The target is a bacterial RNA polymerase sigma-70 factor, possibly just one domain of it.

Target sequence: MNKQITFIDIVKRHRGILYKVITMYCTNDDDKKDLEQEILIQIWKSLSSYNDSYAITTWLYRISMNVAISHYRKTFKKKVTLYD

Starting antibody Fv, numbered sequentially along each chain: VH: EVKLEESGGGLVQPGGSMKLSCAASGFALRIMLVDWVRQSPEKGLEWVAEIDLKANGGATNYAESVKGRFTISRDDSRSVVYLQMNNLKPEDTGIYYCTGFGLAYWGQGTTLTVSS VL: DIVLTQSPASLAVSLGQRATISCRASESLLYNGNNQLNWFQQKAGQPPKFLIYAASKLFSGVPARFSGSGSGTDFSLIIHPVEEDDTAVYFCQQSASDTLTFGGGTKLEIK

This is the structural model for those sequences.
Amino acid sequence: MNKQITFIDIVKRHRGILYKVITMYCTNDDDKKDLEQEILIQIWKSLSSYNDSYAITTWLYRISMNVAISHYRKTFKKKVTLYD
Amino acid sequence: EVKLEESGGGLVQPGGSMKLSCAASGFALRIMLVDWVRQSPEKGLEWVAEIDLKANGGATNYAESVKGRFTISRDDSRSVVYLQMNNLKPEDTGIYYCTGFGLAYWGQGTTLTVSS
Amino acid sequence: DIVLTQSPASLAVSLGQRATISCRASESLLYNGNNQLNWFQQKAGQPPKFLIYAASKLFSGVPARFSGSGSGTDFSLIIHPVEEDDTAVYFCQQSASDTLTFGGGTKLEIK
């Protein structure tokens, strides 16, 4: 119960960080939705390991960027393969 | 954002059955704890049932007044949660809300009326 | 089941004043160091809206004029200053037990 409330409270408060990262790496709406879902899932999985000694905004940014970079590499790796 | 939309309410006779649906959007349902809550003038707000994430074992829990008659289930691939209601009684009458993330988000509700 | 008793059943408060709504639990709501008590607002014709969790933590997007206090069995929702938009029924709700329960509600009217 509390983990669920805590998760959605954090996401709602800091959604601007997620959106900023998503728009850096995606231009169409379908890719943005896919990336957003991947970011949200990773935040959920990582919530129990969050350490209060770090700023929440820094932690969210790191997770969001790591997911976005991995998503970008998969996307462009596929395109390069198709065009070669 | 999180959107929850209930459907399937209506009029049913005592002893009848009804299945409610809750369609979730805006977040992946598979990370959402879902509860059904009902409301009536006579009993106020009354928690009905809960289903946990499949990743946590998918445990279900029920209010004593509905145990054995109601079954909550989830289909994460279709982003829908169900509430199967059997052997309905007049006291089951009310507005049924689907809720997510530990009652943080609520749908608009669907009305069930159990009457002869 | 844990019984939640709200008082008063209704109150009328002038604009800008302080509203205090009480919730008493039949047993302690303290679990793992946290009070498992939430507050909701319900306006006519709408579903309940989440306000406060863990007795005192304000949910994102809820105005700072809402606050919660209390521990164990005695809790309060405080609205200060009261605005016209605050006309609603307020409910406490506990998650200390596996079987969730709500208070009977308190109707707030603005004079």
């Amino acid at each position: 119960m509390n983990k669920q409330i805590t998760f959605i409270d954090i996401v709602k408060r800091h959604r601007g960080i997620l959106y900023k990262v998503i728009t850096m790496y995606c231009t169409n709406d379908d890719d943005k939705k896919d990336l957003e879902q991947e970011i949200l899932i990773q935040i959920w999985k990582s919530l129990s390991s969050y350490n209060d000694s770090y700023a929440i905004t820094t932690w969210l940014y790191r997770i969001s960027m790591n997911v976005a970079i991995s998503h970008y590499r998969k996307t462009f790796k596929k395109k390069v393969t198709l065009y070669d | 954002e999180v959107k929850l939309e209930e459907s399937g309410g209506g009029l049913v006779q005592p002893g009848g059955s009804m299945k409610l649906s809750c369609a979730a959007s805006g977040f992946a349902l598979r990370i959402m704890l879902v509860d059904w809550v009902r409301q009536s003038p006579e009993k106020g707000l009354e928690w009905v049932a809960e289903i946990d994430l499949k990743a946590n074992g998918g445990a279900t829990n029920y209010a004593e007044s509905v145990k054995g008659r109601f079954t909550i289930s989830r289909d994460d691939s279709r982003s829908v949660v169900y509430l199967q209601m059997n052997n309905l009684k007049p006291e089951d009458t009310g507005i049924y809300y689907c809720t997510g993330f530990g009652l943080a988000y609520w749908g608009q509700g669907t009305t069930l009326t159990v009457s002869s | 089941d844990i019984v939640l008793t709200q008082s008063p059943a209704s109150l009328a408060v002038s604009l800008g004043q302080r509203a205090t709504i009480s919730c008493r639990a039949s047993e302690s709501l303290l679990y793992n160091g946290n009070n498992q008590l939430n507050w909701f607002q319900q306006k006519a014709g709408q579903p309940p809206k989440f306000l406060i969790y863990a007795a005192s933590k304000l949910f994102s997007g809820v105005p700072a004029r809402f606050s919660g206090s209390g521990s164990g069995t005695d809790f309060s929702l405080i609205i200060h200053p009261v605005e016209e938009d605050d006309t609603a029924v307020y409910f406490c709700q506990q998650s200390a037990s596996d079987t969730l329960t709500f208070g009977g509600g308190t109707k707030l009217e603005i004079k």

Every structure and binding effect described here is computed, and none is measured.

What happens when heavy F27Y and G102N are made together, given that F27 in CDR-H1 packs against target F7, I8, V11 and L40, while G102 in CDR-H3 grazes target M1, Q4 and I5?

The modelled interface holds about level, so the starting design remains the reference. Y27 loses target F7, while N102 packs against target Q4 and I5. The changes may be individually harmless or may offset each other.

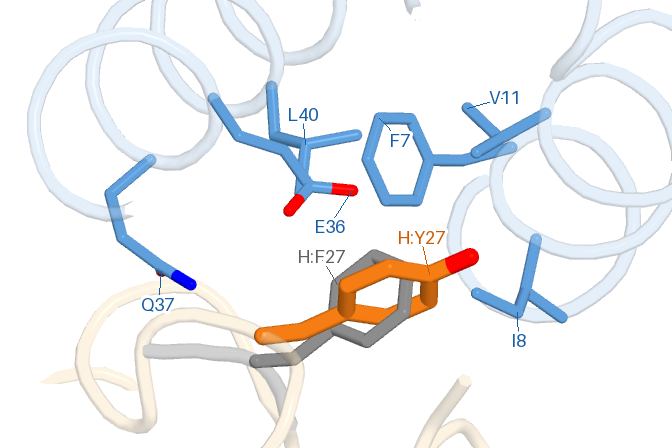
Heavy F27Y beside target F7, I8, V11 and L40, with the old side chain gray, the new one orange and target residues blue. In every panel, a dashed line is a polar contact in that particular model; the text follows the consensus of the predictions, so the two can differ.

Heavy I31 in CDR-H1 contacts target F7 and W44 and makes a backbone hydrogen bond to target Q4. What does I31V do?

It leaves the modelled interface much the same and is not kept. Valine loses F7 but retains W44 and the bond, so a slightly smaller hydrophobic group seems sufficient.

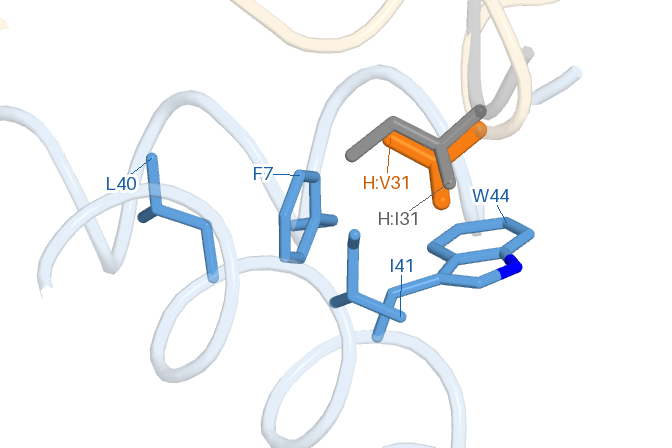
Heavy I31V with target F7, L40, I41 and W44.

How does light Y31K fare, at a CDR-L1 position with no steady target contact?

The modelled interface improves, and this variant becomes the reference. Lysine makes no steady contact either, so the contacts do not explain the gain.

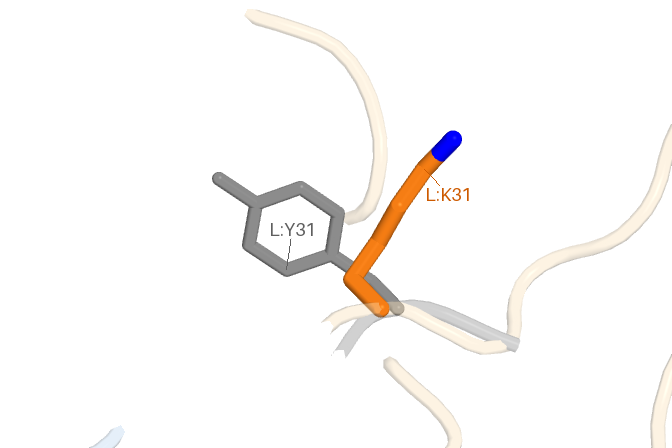
Light Y31K, with no target residue close enough to draw.

Heavy F101 in CDR-H3 lies against target Q4, F7 and I8. What follows from F101I?

The modelled interface deteriorates sharply, and the antibody can no longer be placed with confidence. Isoleucine is also hydrophobic, but its branched shape probably cannot replace a broad, flat ring against this helix.

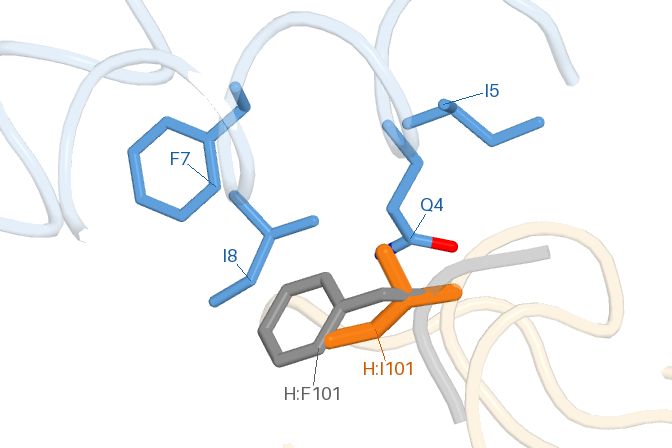
Heavy F101I with target Q4, I5, F7 and I8.

Light F59 in CDR-L2 packs against target I8, D9 and K12. What is the effect of F59H?

The modelled interface deteriorates severely, leaving no reliable pose. The smaller, more polar ring may be a poor partner for I8 and the hydrocarbon stem of K12.

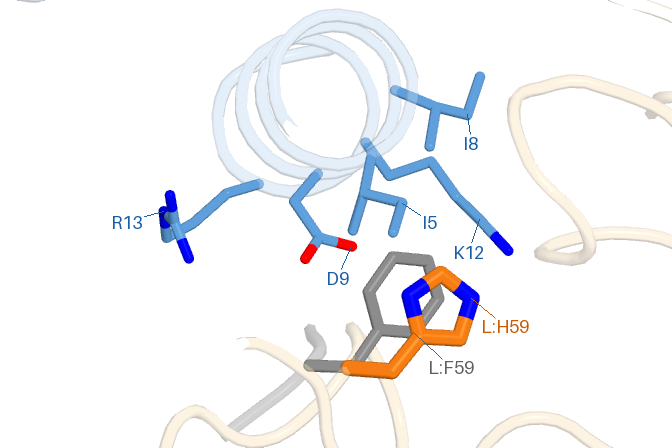
Light F59H with target I5, I8, D9, K12 and R13.

Next door, light L58 hydrogen-bonds through its backbone to target R13. What does L58E bring?

The modelled interface barely shifts, and the reference stands. The bond persists, as it needs no particular side chain, and glutamate forms no salt bridge with R13.

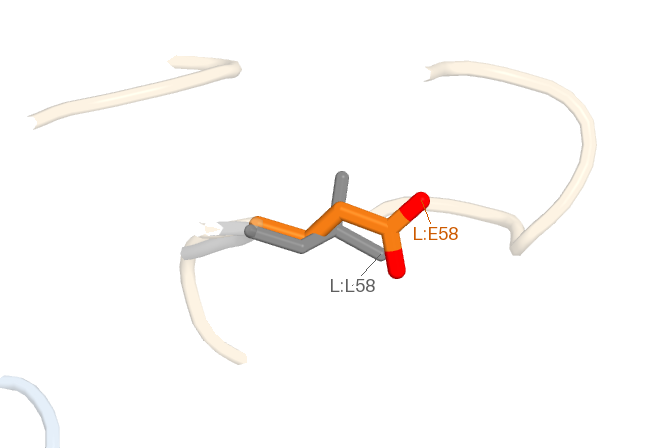
Light L58E, with no target residue within drawing range.

Heavy A104 in CDR-H3 only brushes target I8. How does A104M turn out?

The modelled interface deteriorates greatly, with no trustworthy binding arrangement. There is probably too little room for methionine, so a faint contact need not signal a gap to fill.

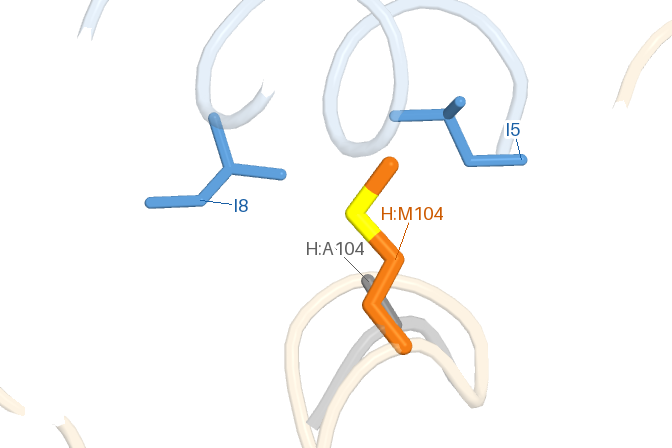
Heavy A104M with target I5 and I8.

What about heavy Y105D, which replaces a CDR-H3 ring resting on target I8?

The modelled interface deteriorates. Aspartate forms a salt bridge with target K12, but the I8 packing disappears, as does the backbone hydrogen bond from light S60 to K12. An exposed charge pair apparently cannot repay those losses.

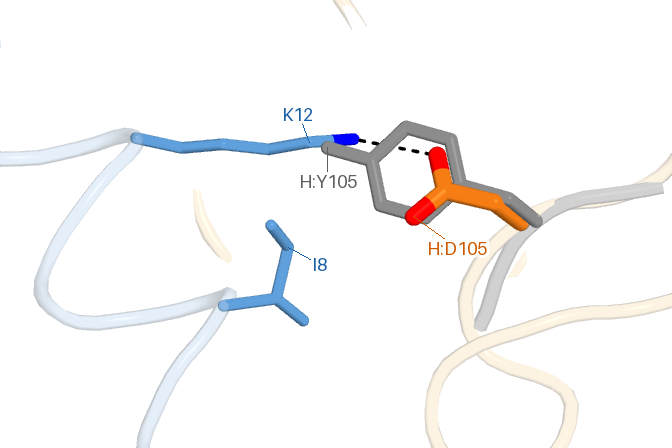
Heavy Y105D with target I8 and K12.

Heavy F101 covers target Q4, F7 and I8, and light F59 covers target I8, D9 and K12. What results from heavy F101Y together with light F59S?

The modelled interface deteriorates, though a pose survives. Y101 keeps the same partners, and heavy F27 gains a backbone hydrogen bond to target Q37, but S59 only skims target D9, K12 and R13. Lost packing on I8 is a plausible cause, although neither change is tested alone. The contacts do not show why this pair costs less than light F59H.

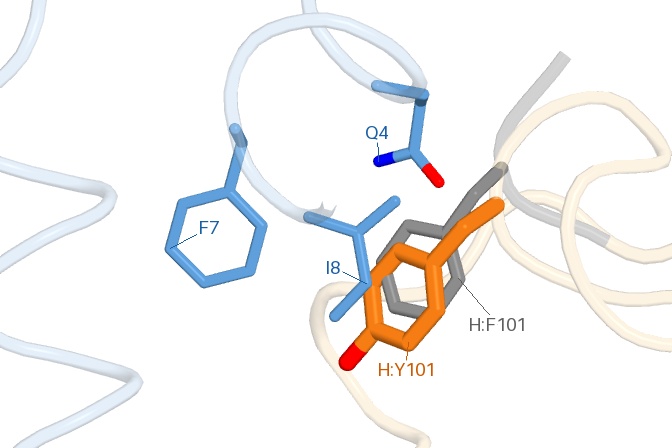
Heavy F101Y with target Q4, F7 and I8.

How does heavy I31N compare, at the position that meets target F7 and W44 and bonds to target Q4?

Here the modelled interface deteriorates steeply. The backbone bond remains, but contact with both aromatic residues is gone. Since valine is tolerated, the need seems to be for nonpolar character more than exact size.

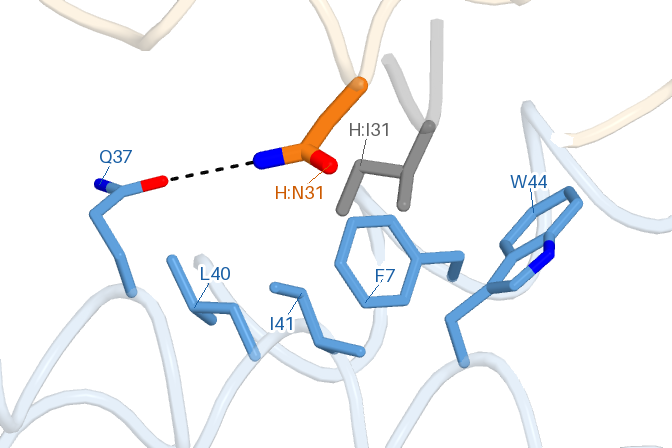
Heavy I31N with target F7, Q37, L40, I41 and W44.

Light S95 in CDR-L3 makes glancing contact with target M1. What comes of S95T?

The modelled interface is essentially unchanged, and serine stays. Threonine does pack against M1, but a small contact with a probably mobile chain end may be worth little.

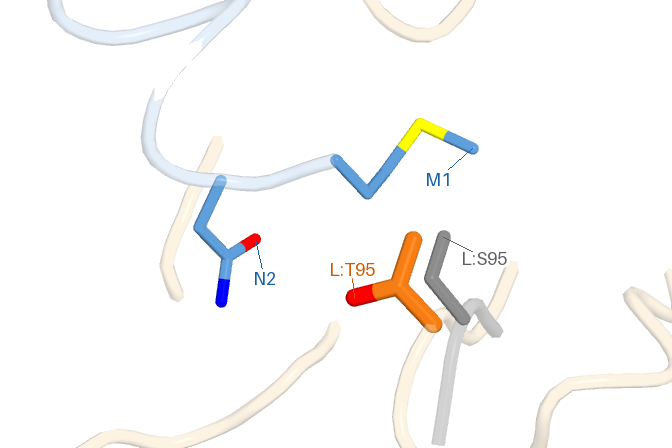
Light S95T with target M1 and N2.

Heavy L33 in CDR-H1 packs against target M1 and Q4, with a backbone hydrogen bond to Q4. What does L33K do?

The modelled interface improves, making this the new reference. Lysine keeps both the bond and the packing at Q4, while it and light L100 lose contact with M1. Its polar tip may suit these surroundings better, but no new contact accounts for the gain.

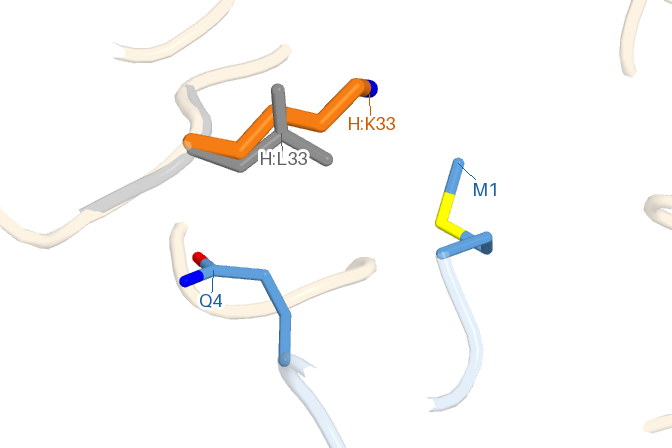
Heavy L33K with target M1 and Q4.

What happens with light L58N, where leucine's backbone bonds to target R13?

The modelled interface stays about where it was, and leucine is retained. Asparagine preserves the bond just as glutamate does, suggesting that the backbone does the work here.

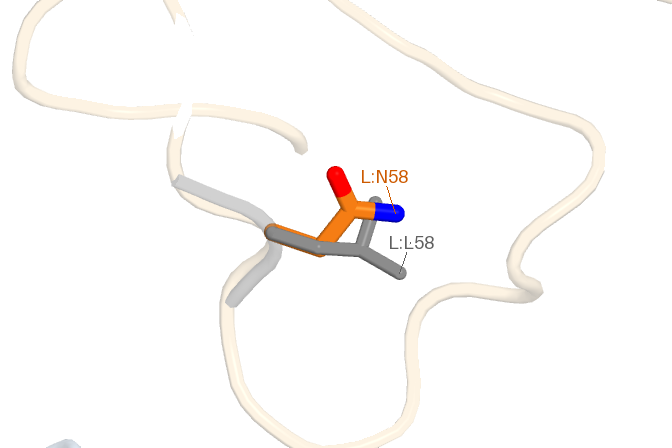
Light L58N, with no target residue near enough to show.

Heavy R30 in CDR-H1 packs against target I41 and sits near the like charge of target K45, while heavy F101 meets target Q4, F7 and I8. How do R30S and F101D fare together?

The modelled interface deteriorates drastically, and no confident placement emerges. Given the F101I result, replacing that ring with a charge beside hydrophobic residues is the likelier cause. The effect of R30S alone is unknown.

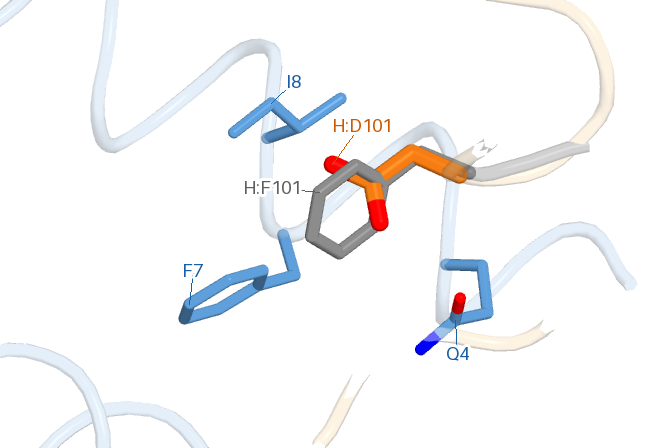
Heavy F101D, laid onto the earlier design's pose, with target Q4, F7 and I8.

Light Q36 in CDR-L1 hydrogen-bonds to target N2 in the starting design but has no steady contact in the reference. What is the outcome of Q36E?

There is no clear difference in the modelled interface, so the change is dropped. Glutamate hydrogen-bonds to the backbone of target M1, but an exposed bond may gain little over one to water.

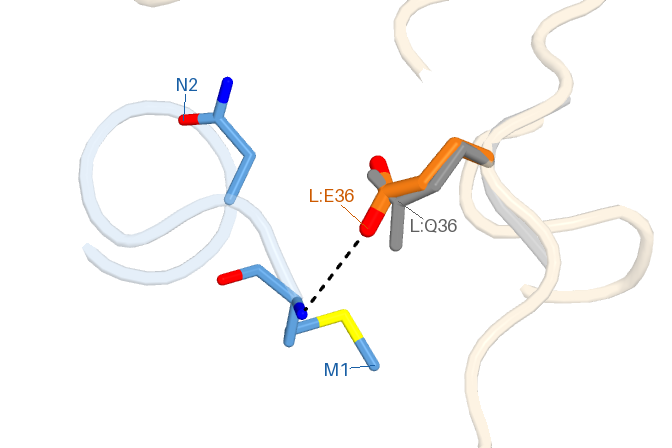
Light Q36E with target M1 and N2.

Heavy A28 in CDR-H1 contacts target I41, and heavy G102 lightly touches target Q4 and I5. What follows when A28P and G102S are combined?

The modelled interface improves, and both changes enter the reference. P28 packs against target Q37, L40 and I41, while S102 hydrogen-bonds to target N2 and packs against target I5. Heavy F27 also regains contact with target V11. Wider packing and stiffer loops could both help, but the credit cannot be divided between the changes.

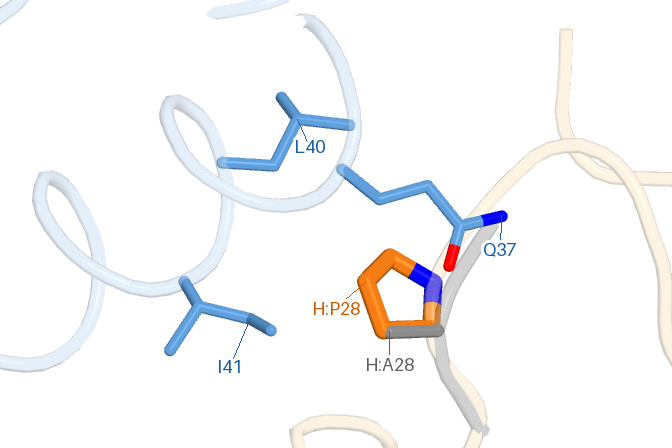
Heavy A28P with target Q37, L40 and I41.

What does heavy A55E do, at a CDR-H2 position lacking any steady target contact?

The modelled interface comes out about even, and alanine stays. Glutamate hydrogen-bonds to target W44, but heavy I31 loses its contact with target I41, which may cancel any benefit.

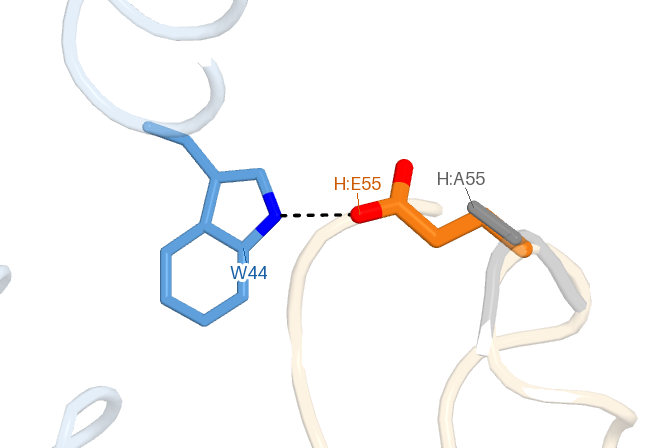
Heavy A55E with target W44.

Heavy I31 now packs against target F7, L40, I41 and W44 and bonds to target Q4, while heavy A55 has no steady partner. What do I31V and A55E do together?

Again the modelled interface is little altered, and the reference stands. V31 gives up only L40, and E55 bonds to W44. Changes that are separately neutral appear to remain so in combination.

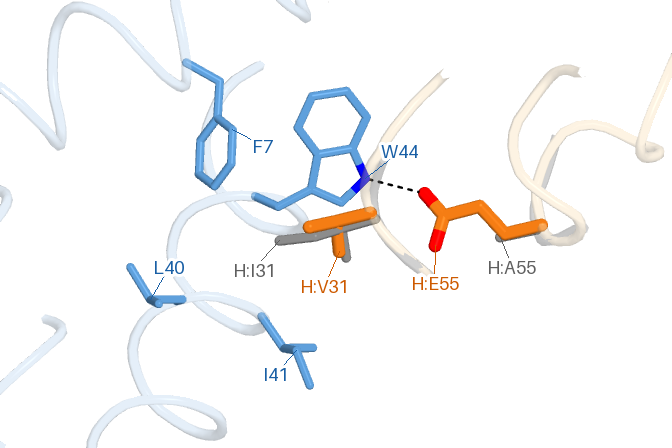
Heavy I31V and A55E with target F7, L40, I41 and W44.

The best design overall carries light Y31K and heavy A28P, L33K and G102S. Its interface is predicted with confidence and is far better in the model than the starting one.

Final sequence: VH: EVKLEESGGGLVQPGGSMKLSCAASGFPLRIMKVDWVRQSPEKGLEWVAEIDLKANGGATNYAESVKGRFTISRDDSRSVVYLQMNNLKPEDTGIYYCTGFSLAYWGQGTTLTVSS VL: DIVLTQSPASLAVSLGQRATISCRASESLLKNGNNQLNWFQQKAGQPPKFLIYAASKLFSGVPARFSGSGSGTDFSLIIHPVEEDDTAVYFCQQSASDTLTFGGGTKLEIK

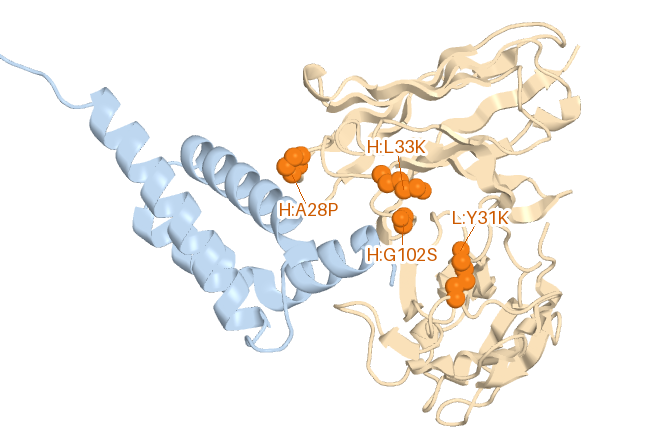
The final complex, with the target pale blue, the binder pale orange and side chains that differ from the start as orange spheres.

The predictions favor hydrophobic cover over the target's helical surface at I5, F7, I8, V11, L40, I41 and W44. Target I8 is central, surrounded by the rings of heavy F27, F101 and Y105 and light F59. Phenylalanine does best among the residues tried at heavy 101 and light 59, while heavy 104 appears to need a small side chain. Heavy 31 suits isoleucine or valine, and light F50 and Y53 cover target I5.

Around this core, the models retain backbone hydrogen bonds from heavy 31 and 33 to target Q4 and from light 58 and 60 to target D9, K12 and R13, along with the bond from light Y53 to target D9. They favor proline at heavy 28 paired with serine at heavy 102, and lysine at heavy 33 and light 31, though the reasons for the lysines are unclear.

The predictions argue against trading core hydrophobic groups for polar or charged ones, even to gain a salt bridge, and against crowding heavy 104. Extra contacts with target M1 or a lone hydrogen bond to target W44 bring little predicted benefit.